Reshaping a minibinder against DNA topoisomerase IV subunit A

The surface this binder covers combines an exposed strand edge, a hydrophobic patch beside it and a glycine-rich loop. It belongs to DNA topoisomerase IV subunit A from unclassified Hydrogenophilales, shown here as what may be a single domain.

Target sequence: MAVEDGQIPLPPVPTTGDWVAVAASNGKALVFPIEEVKEGTGGKGVQLIKLDAGEKMTALTVFDGQTLMVEGAGKGKRSGRLKLSGENLARYRTHRAKKGSLLEKGMVASRLWKD

Starting binder, 68 residues: SRARLFFLILGDLGPEPARVIMARAERLGAEPVSLEQLAEDRYRITFSNGSSAVYEIKDDRATLLEEN

A model of the two together, with the target as the first chain:
């Protein structure tokens, strides 16, 4: 798309649209913009998070990219919750099909949801 | 188009499970919005209308176990 008034094109603004959050049995999670889920992957699934043998995706949600609720089994307890926002959420921001980052307190998430 | 993106997202479960889930979403007039693993081959899918369904997903098949 051409810029009509001669201004340089602004970079894409990552402030709107849906985001994807995914977590795995290895205690890792990541978030990325839903636009990274691209048509043309051959009719199979789209890899969302990079997993080693024996690891499985354990939770997935679409959310607003601002606040993510997390529930899962943590160290020493059967269930715990995290509320991720700001810099605490930003540490999980990456691209589709990456390994992600460990959740706090050794948590393995079983549920993710938008606030 | 958002339904198409959810189809691609759910495709990690396999093409047939994704198709089954999206067919339910269409019947409900809703979209899938989350997945929760309940056990090794068992998943809860929640839809935008607040309803949910539990599936056993294995070997590119999805079997409805429960709906709420």
């Amino acid at each position: 798309m051409a810029v009509e008034d001669g201004q340089i094109p602004l970079p894409p603004v990552p402030t709107t649209g849906d985001w994807v959050a995914v977590a795995a049995s290895n205690g890792k999670a990541l978030v990325f913009p839903i636009e990274e889920v691209k048509e043309g992957t051959g009719g199979k699934g789209v890899q969302l998070i990079k997993l080693d043998a024996g690891e499985k995706m354990t939770a997935l949600t679409v959310f607003d990219g601002q606040t993510l609720m997390v529930e899962g089994a943590g160290k020493g307890k059967r269930s715990g919750r995290l509320k991720l926002s700001g810099e605490n959420l930003a540490r999980y921001r990456t691209h589709r099909a990456k390994k992600g980052s460990l959740l706090e307190k050794g948590m393995v998430a079983s549920r993710l949801w938008k606030d | 188009s958002r339904a198409r993106l959810f189809f691609l997202i759910l495709g990690d479960l396999g093409p047939e499970p994704a198709r089954v889930i999206m067919a339910r979403a269409e019947r409900l007039g809703a979209e899938p919005v989350s997945l929760e693993q309940l056990a090794e081959d068992r998943y809860r899918i929640t839809f935008s209308n607040g309803s949910s369904a539990v599936y056993e997903i294995k070997d590119d098949r999805a079997t409805l176990l429960e709906e709420n």

At the outset, the binder's first helix lies against the target's Ile34, Val37 and Leu48, while its first strand pairs with the target's Thr58 to Val62. Every structure here, and every gain, loss or tie, is a computational estimate rather than a measurement. Each trial is compared with the parent, the best design so far.

Trial 1. What happens to affinity when L8F enters the binder? Prediction: affinity holds steady. Leu8, on the first helix, rests against the target's Val37, Glu39 and Val46, whereas the bulkier Phe only grazes Val37. New contacts elsewhere, including a salt bridge from binder Asp41 to target Lys56, may compensate. The parent stays.

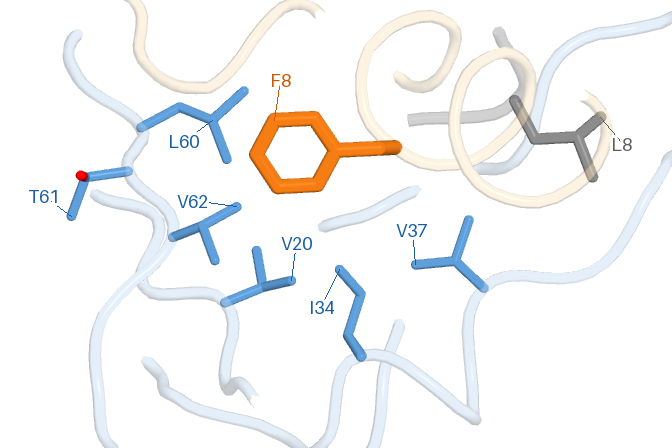
L8F near the target's Ile34 and Val37, with the old side chain gray, the new one orange and target residues blue. Dashes in these pictures mark polar contacts in a single prediction; only those that persist from model to model count as bonds in the text.

Trial 2. How do F6M and D12P together alter recognition of the target? Prediction: recognition is essentially unchanged. In the first helix, Met6 loses the contact Phe6 makes with target Val62. Pro12 settles against target Met57, where Asp12 only skims the Gly45 to Gln47 loop. The binder shifts, and neither change is kept.

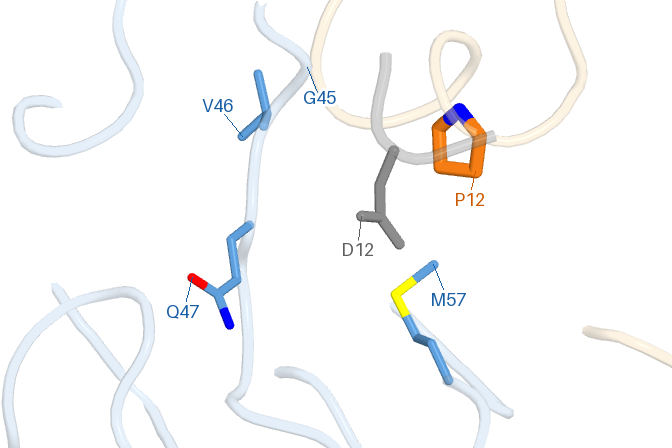
D12P with the target's Gly45, Val46, Gln47 and Met57.

Trial 3. Verdict on F6M alone? Prediction: beneficial. Met6 lies against target Val62 just as Phe6 does, so the contacts do not explain the gain, though a flexible side chain may fit more easily. The comparison suggests that D12P cancels this benefit in the previous trial. F6M joins the parent.

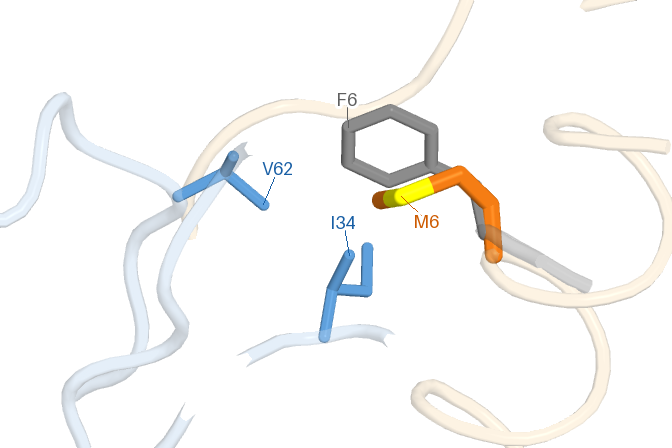
F6M beside the target's Ile34 and Val62.

Trial 4. Is the G11Q, L35V variant an upgrade or a downgrade? Prediction: a large upgrade. On the helix, Gln11 packs against target Gly45, which Gly11 hardly reaches. On the first strand, Val35 keeps the packing and backbone hydrogen bond with target Leu60, and trades Ala59 for Met57. Glutamine suits helices better than glycine, and valine favors strands, so either could help. Both are carried forward.

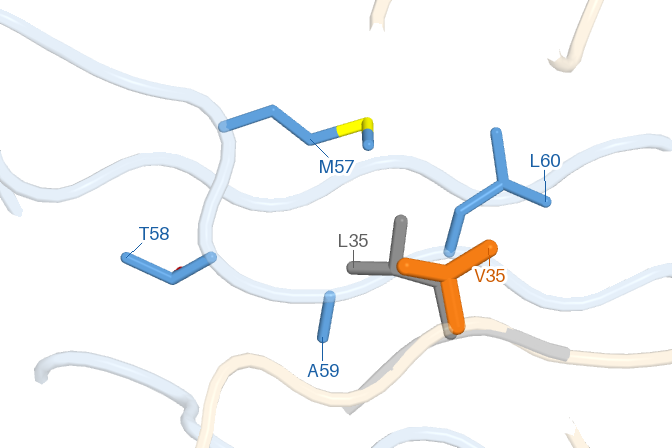
L35V alongside the target's Met57 to Leu60.

Trial 5. What does S34K do to affinity? Prediction: affinity falls sharply. The binder's small Ser34 sits on the pairing strand against target Thr61; with Lys, the model finds no convincing placement for the binder. A long, positive side chain may be awkward so near target Arg111. The change is dropped.

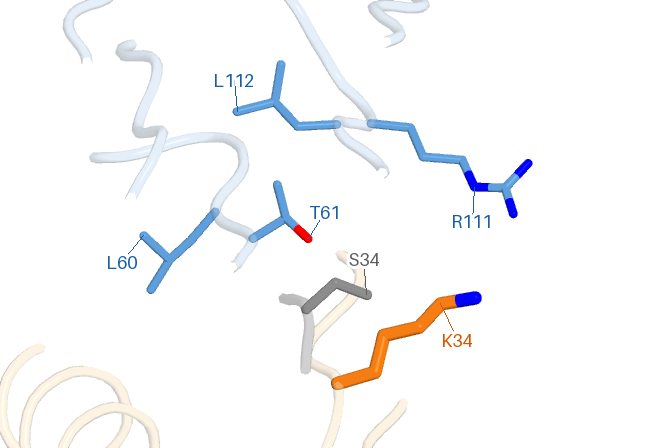
S34K with the target's Leu60, Thr61, Arg111 and Leu112.

Trial 6. How does T46E alter recognition? Prediction: recognition improves. Neither Thr nor Glu at this position on the binder's second strand makes lasting contact with the target, so the effect is presumably indirect. The binder shifts: its Asp12 now hydrogen-bonds to the backbone of target Lys44 and Gly45, and its Leu5 meets target Glu35. Its Met6, Leu8 and Ile9 let go of target Val62, Val46 and Leu48, respectively. T46E enters the parent.

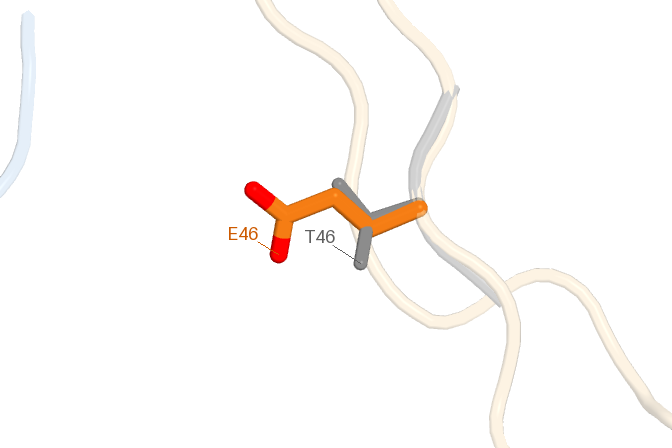
T46E, with the old binder laid onto the new pose and no target residue close enough to draw.

Trial 7. Verdict on E36L? Prediction: strongly detrimental. Glu36, on the binder's first strand, forms a salt bridge with target Arg111. Leucine cannot offer that charge, which may be why no reliable binding position emerges. Glu36 stays.

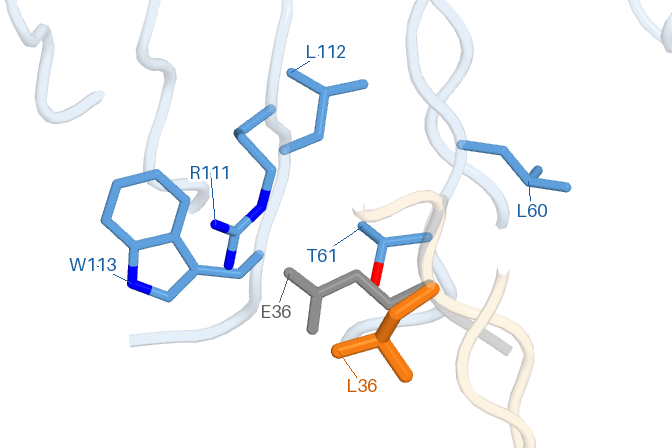
E36L laid onto the earlier pose, near the target's Thr61, Arg111 and Trp113.

Trial 8. Upgrade or downgrade for R2N with D41W? Prediction: a large downgrade. At the start of the helix, Asn2 still touches target Ile34 but replaces the salt bridge from Arg2 to target Asp18 with a hydrogen bond. In a binder loop, Trp41 gives up the bridge from Asp41 to target Lys44 and finds no stable partner. The binder shifts. Either lost charge pair could be responsible, and both changes are discarded.

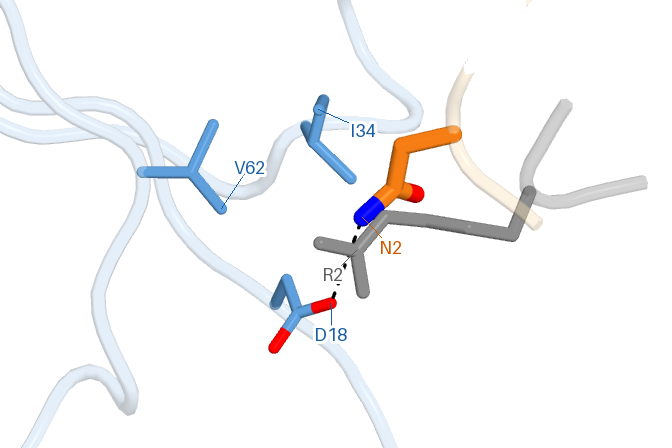
R2N with the target's Asp18, Ile34 and Val62.

Trial 9. What happens to affinity with L5F? Prediction: affinity drops steeply. Phe5 touches the same target residues as Leu5: Ile34, Glu35 and Val37. However, the binder moves, and its Asp12 loses hold of target Lys44 and Gly45. The larger ring may nudge the helix out of position. Leu5 remains.

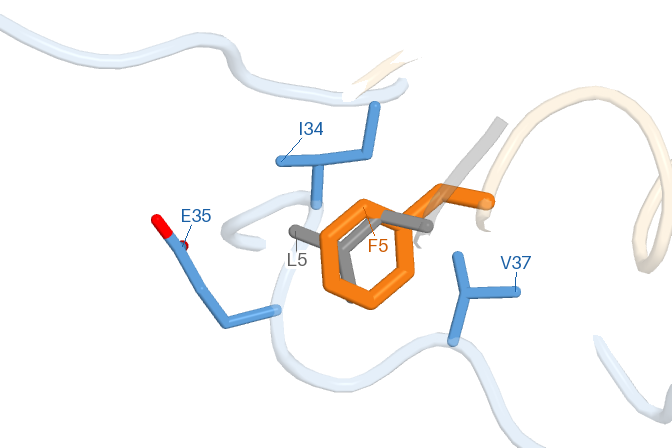
L5F against the target's Ile34, Glu35 and Val37.

Trial 10. How does L38K affect recognition? Prediction: recognition worsens greatly. Leu38, on the binder's first strand, just brushes target Ser110 and Arg111, while Lys38 makes no consistent contact. The binder shifts, and Asp12 again loses its bonds to target Lys44 and Gly45. Repulsion from Arg111 is possible, though the contacts do not establish it. The parent stands.

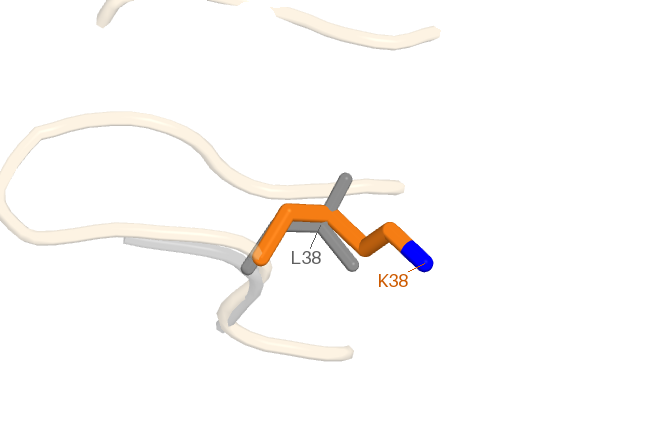
L38K, with the old binder superimposed on the new pose and no target residue within drawing range.

Trial 11. Verdict on I57H? Prediction: highly detrimental. Ile57, on the binder's third strand, makes a backbone hydrogen bond with target Lys44. His57 has no lasting contact, and binder Asp12 also parts from Lys44 as the pose moves. Histidine has the same backbone, so altered packing within the binder may be the cause. Ile57 is retained.

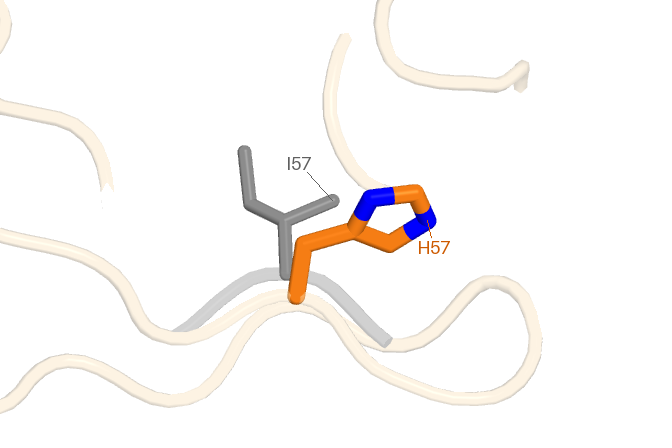
I57H, with the old binder overlaid on the new pose and no target residue near enough to show.

Trial 12. Is D12S with S34G an upgrade or a downgrade? Prediction: a large downgrade. Binder Asp12 hydrogen-bonds along the target's backbone from Lys44 to Gln47; Ser12 instead rests on Leu48. Binder Gly34 loses the light touch Ser34 has on target Val62, and binder Asp41 and Ile57 both release target Lys44. Neither change is kept.

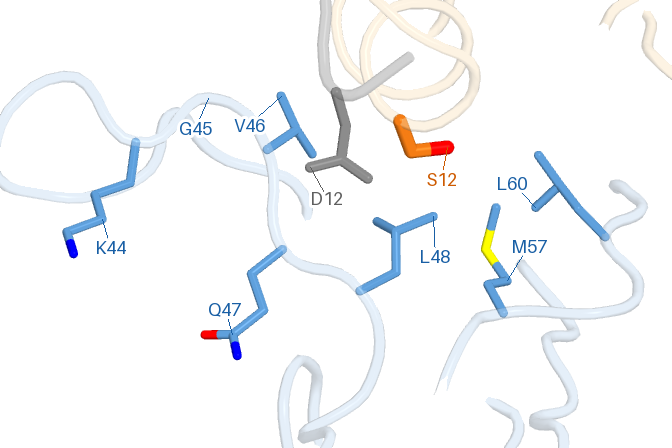
D12S with the target's Lys44 to Leu48, Met57 and Leu60.

Trial 13. What does D12S alone do to affinity? Prediction: affinity falls. Ser12 lies against target Leu48 and Met57 without the loop hydrogen bonds, and the shifted binder loses the bridge from its Glu36 to target Arg111. Aspartate's carboxylate probably suits the loop's backbone NH groups better than a short hydroxyl. The loss is milder than with the pair, suggesting that S34G adds harm, perhaps by loosening the strand. Asp12 stays.

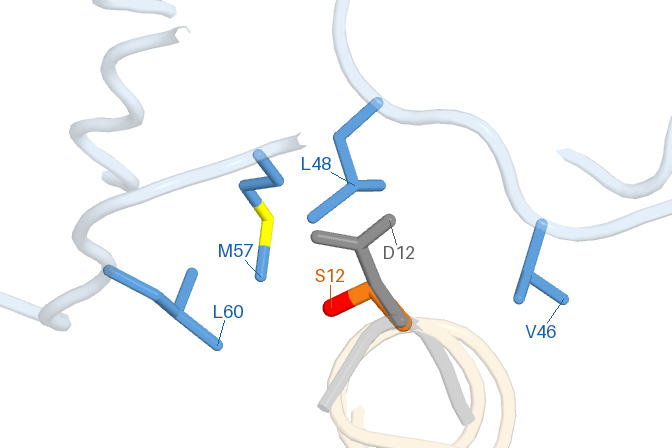
D12S near the target's Val46, Leu48, Met57 and Leu60, with the old binder laid onto the new pose.

Trial 14. How do L5I and I9W alter recognition? Prediction: recognition worsens severely. Binder Leu5 and Ile9 both cover target Ile34 and Val37, and the variant yields no trustworthy pose. Tryptophan may overfill this patch, or isoleucine's branching may fit poorly at position 5; the trial cannot separate them. Both are dropped.

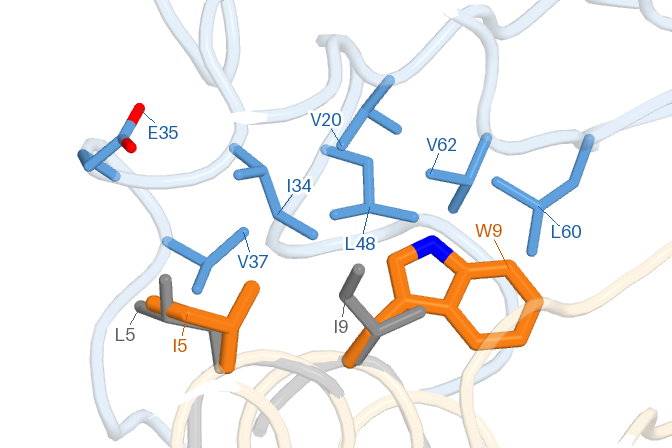
L5I and I9W laid onto the earlier pose, near the target's Ile34, Val37, Leu48 and Leu60.

Trial 15. Verdict on D12T? Prediction: strongly detrimental. Thr12 touches target Val46, Leu48 and Met57 but forfeits the hydrogen bonds Asp12 makes to the loop. As with serine, nonpolar contact seems a poor substitute. Proline's earlier tie comes from a parent in which Asp12 scarcely engages that loop. The parent is unchanged.

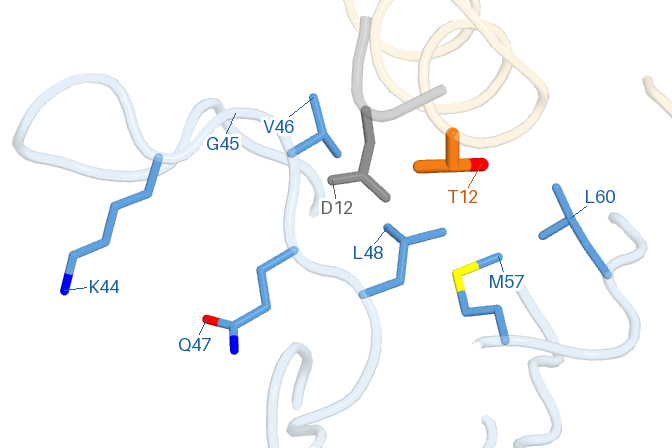
D12T with the target's Lys44 to Leu48 and Met57.

Trial 16. Upgrade or downgrade for L8V with I9R? Prediction: a large downgrade. The binder adopts a different pose. Leu8 covers target Val37, Lys38 and Glu39, whereas Val8 meets Leu48. Ile9 covers target Ile34 and Val37, whereas Arg9 lies along Gly45 to Gln47, bonding backbone to backbone with Val46. A charge plausibly suits the hydrophobic patch badly, but the smaller Val8 may share the blame. Neither is kept.

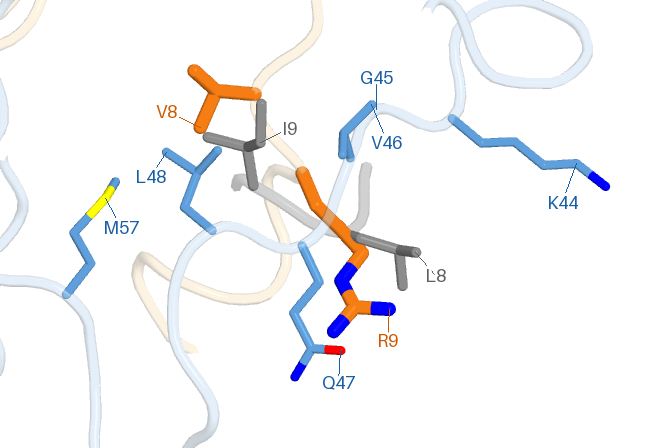
L8V and I9R near the target's Lys44 to Leu48 and Met57, with the old binder laid onto the new pose.

Trial 17. What happens to affinity with E36V? Prediction: affinity falls sharply. Val36 touches target Arg111 but cannot reproduce the salt bridge of Glu36. The binder shifts, and its Asp12 releases target Lys44 and Gly45. Together with E36L, this suggests that the negative charge matters here. Glu36 remains.

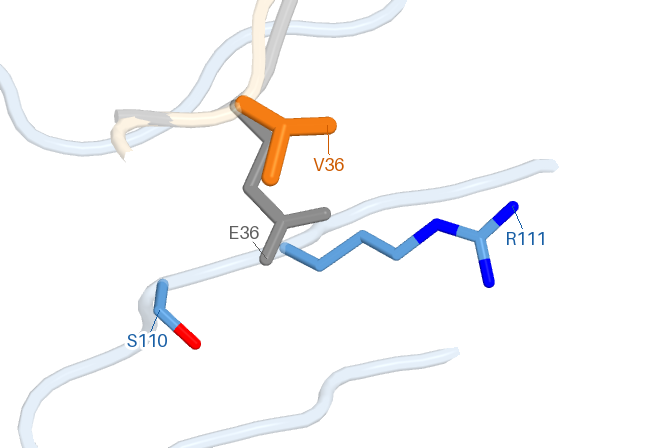
E36V beside the target's Ser110 and Arg111, with the old binder laid onto the new pose.

The best design overall comes from trial 6 and carries F6M, G11Q, L35V and T46E. It is predicted to bind far better than the start, with a confidently modelled interface.

Final binder: SRARLMFLILQDLGPEPARVIMARAERLGAEPVSVEQLAEDRYRIEFSNGSSAVYEIKDDRATLLEEN

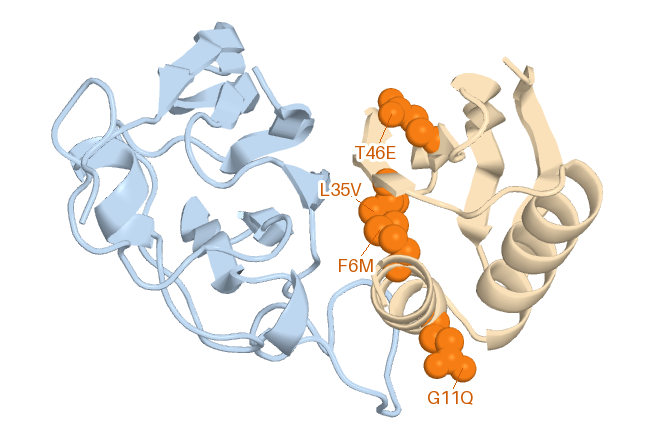
The final complex, with the target pale blue, the binder pale orange and side chains that differ from the start as orange spheres.

What does this target want from a binder? The predictions favor medium-sized aliphatic side chains at binder positions 5, 8 and 9, covering the target's surface from Ile34 to Glu39, and an aspartate at 12 to engage the backbone of its Lys44 to Gln47 loop. They favor a strand against target Ala59 to Thr61, with binder Val35 and Gln37 making the contacts and a small serine at 34. Charge pairs surround this core: binder Glu36 with target Arg111 has the clearest support, while Arg2 with Asp18 and Asp41 with Lys44 are tested only together. Met6, Gln11 and Glu46 are worth keeping in the binder, although none has a firm contact in the final model.

The predictions argue against aromatic bulk at binder position 5, lysine at 34 or 38, histidine at 57, hydrophobic replacements for Glu36, and serine or threonine at 12. Tryptophan and arginine at 9 are also suspect, though neither is tried alone.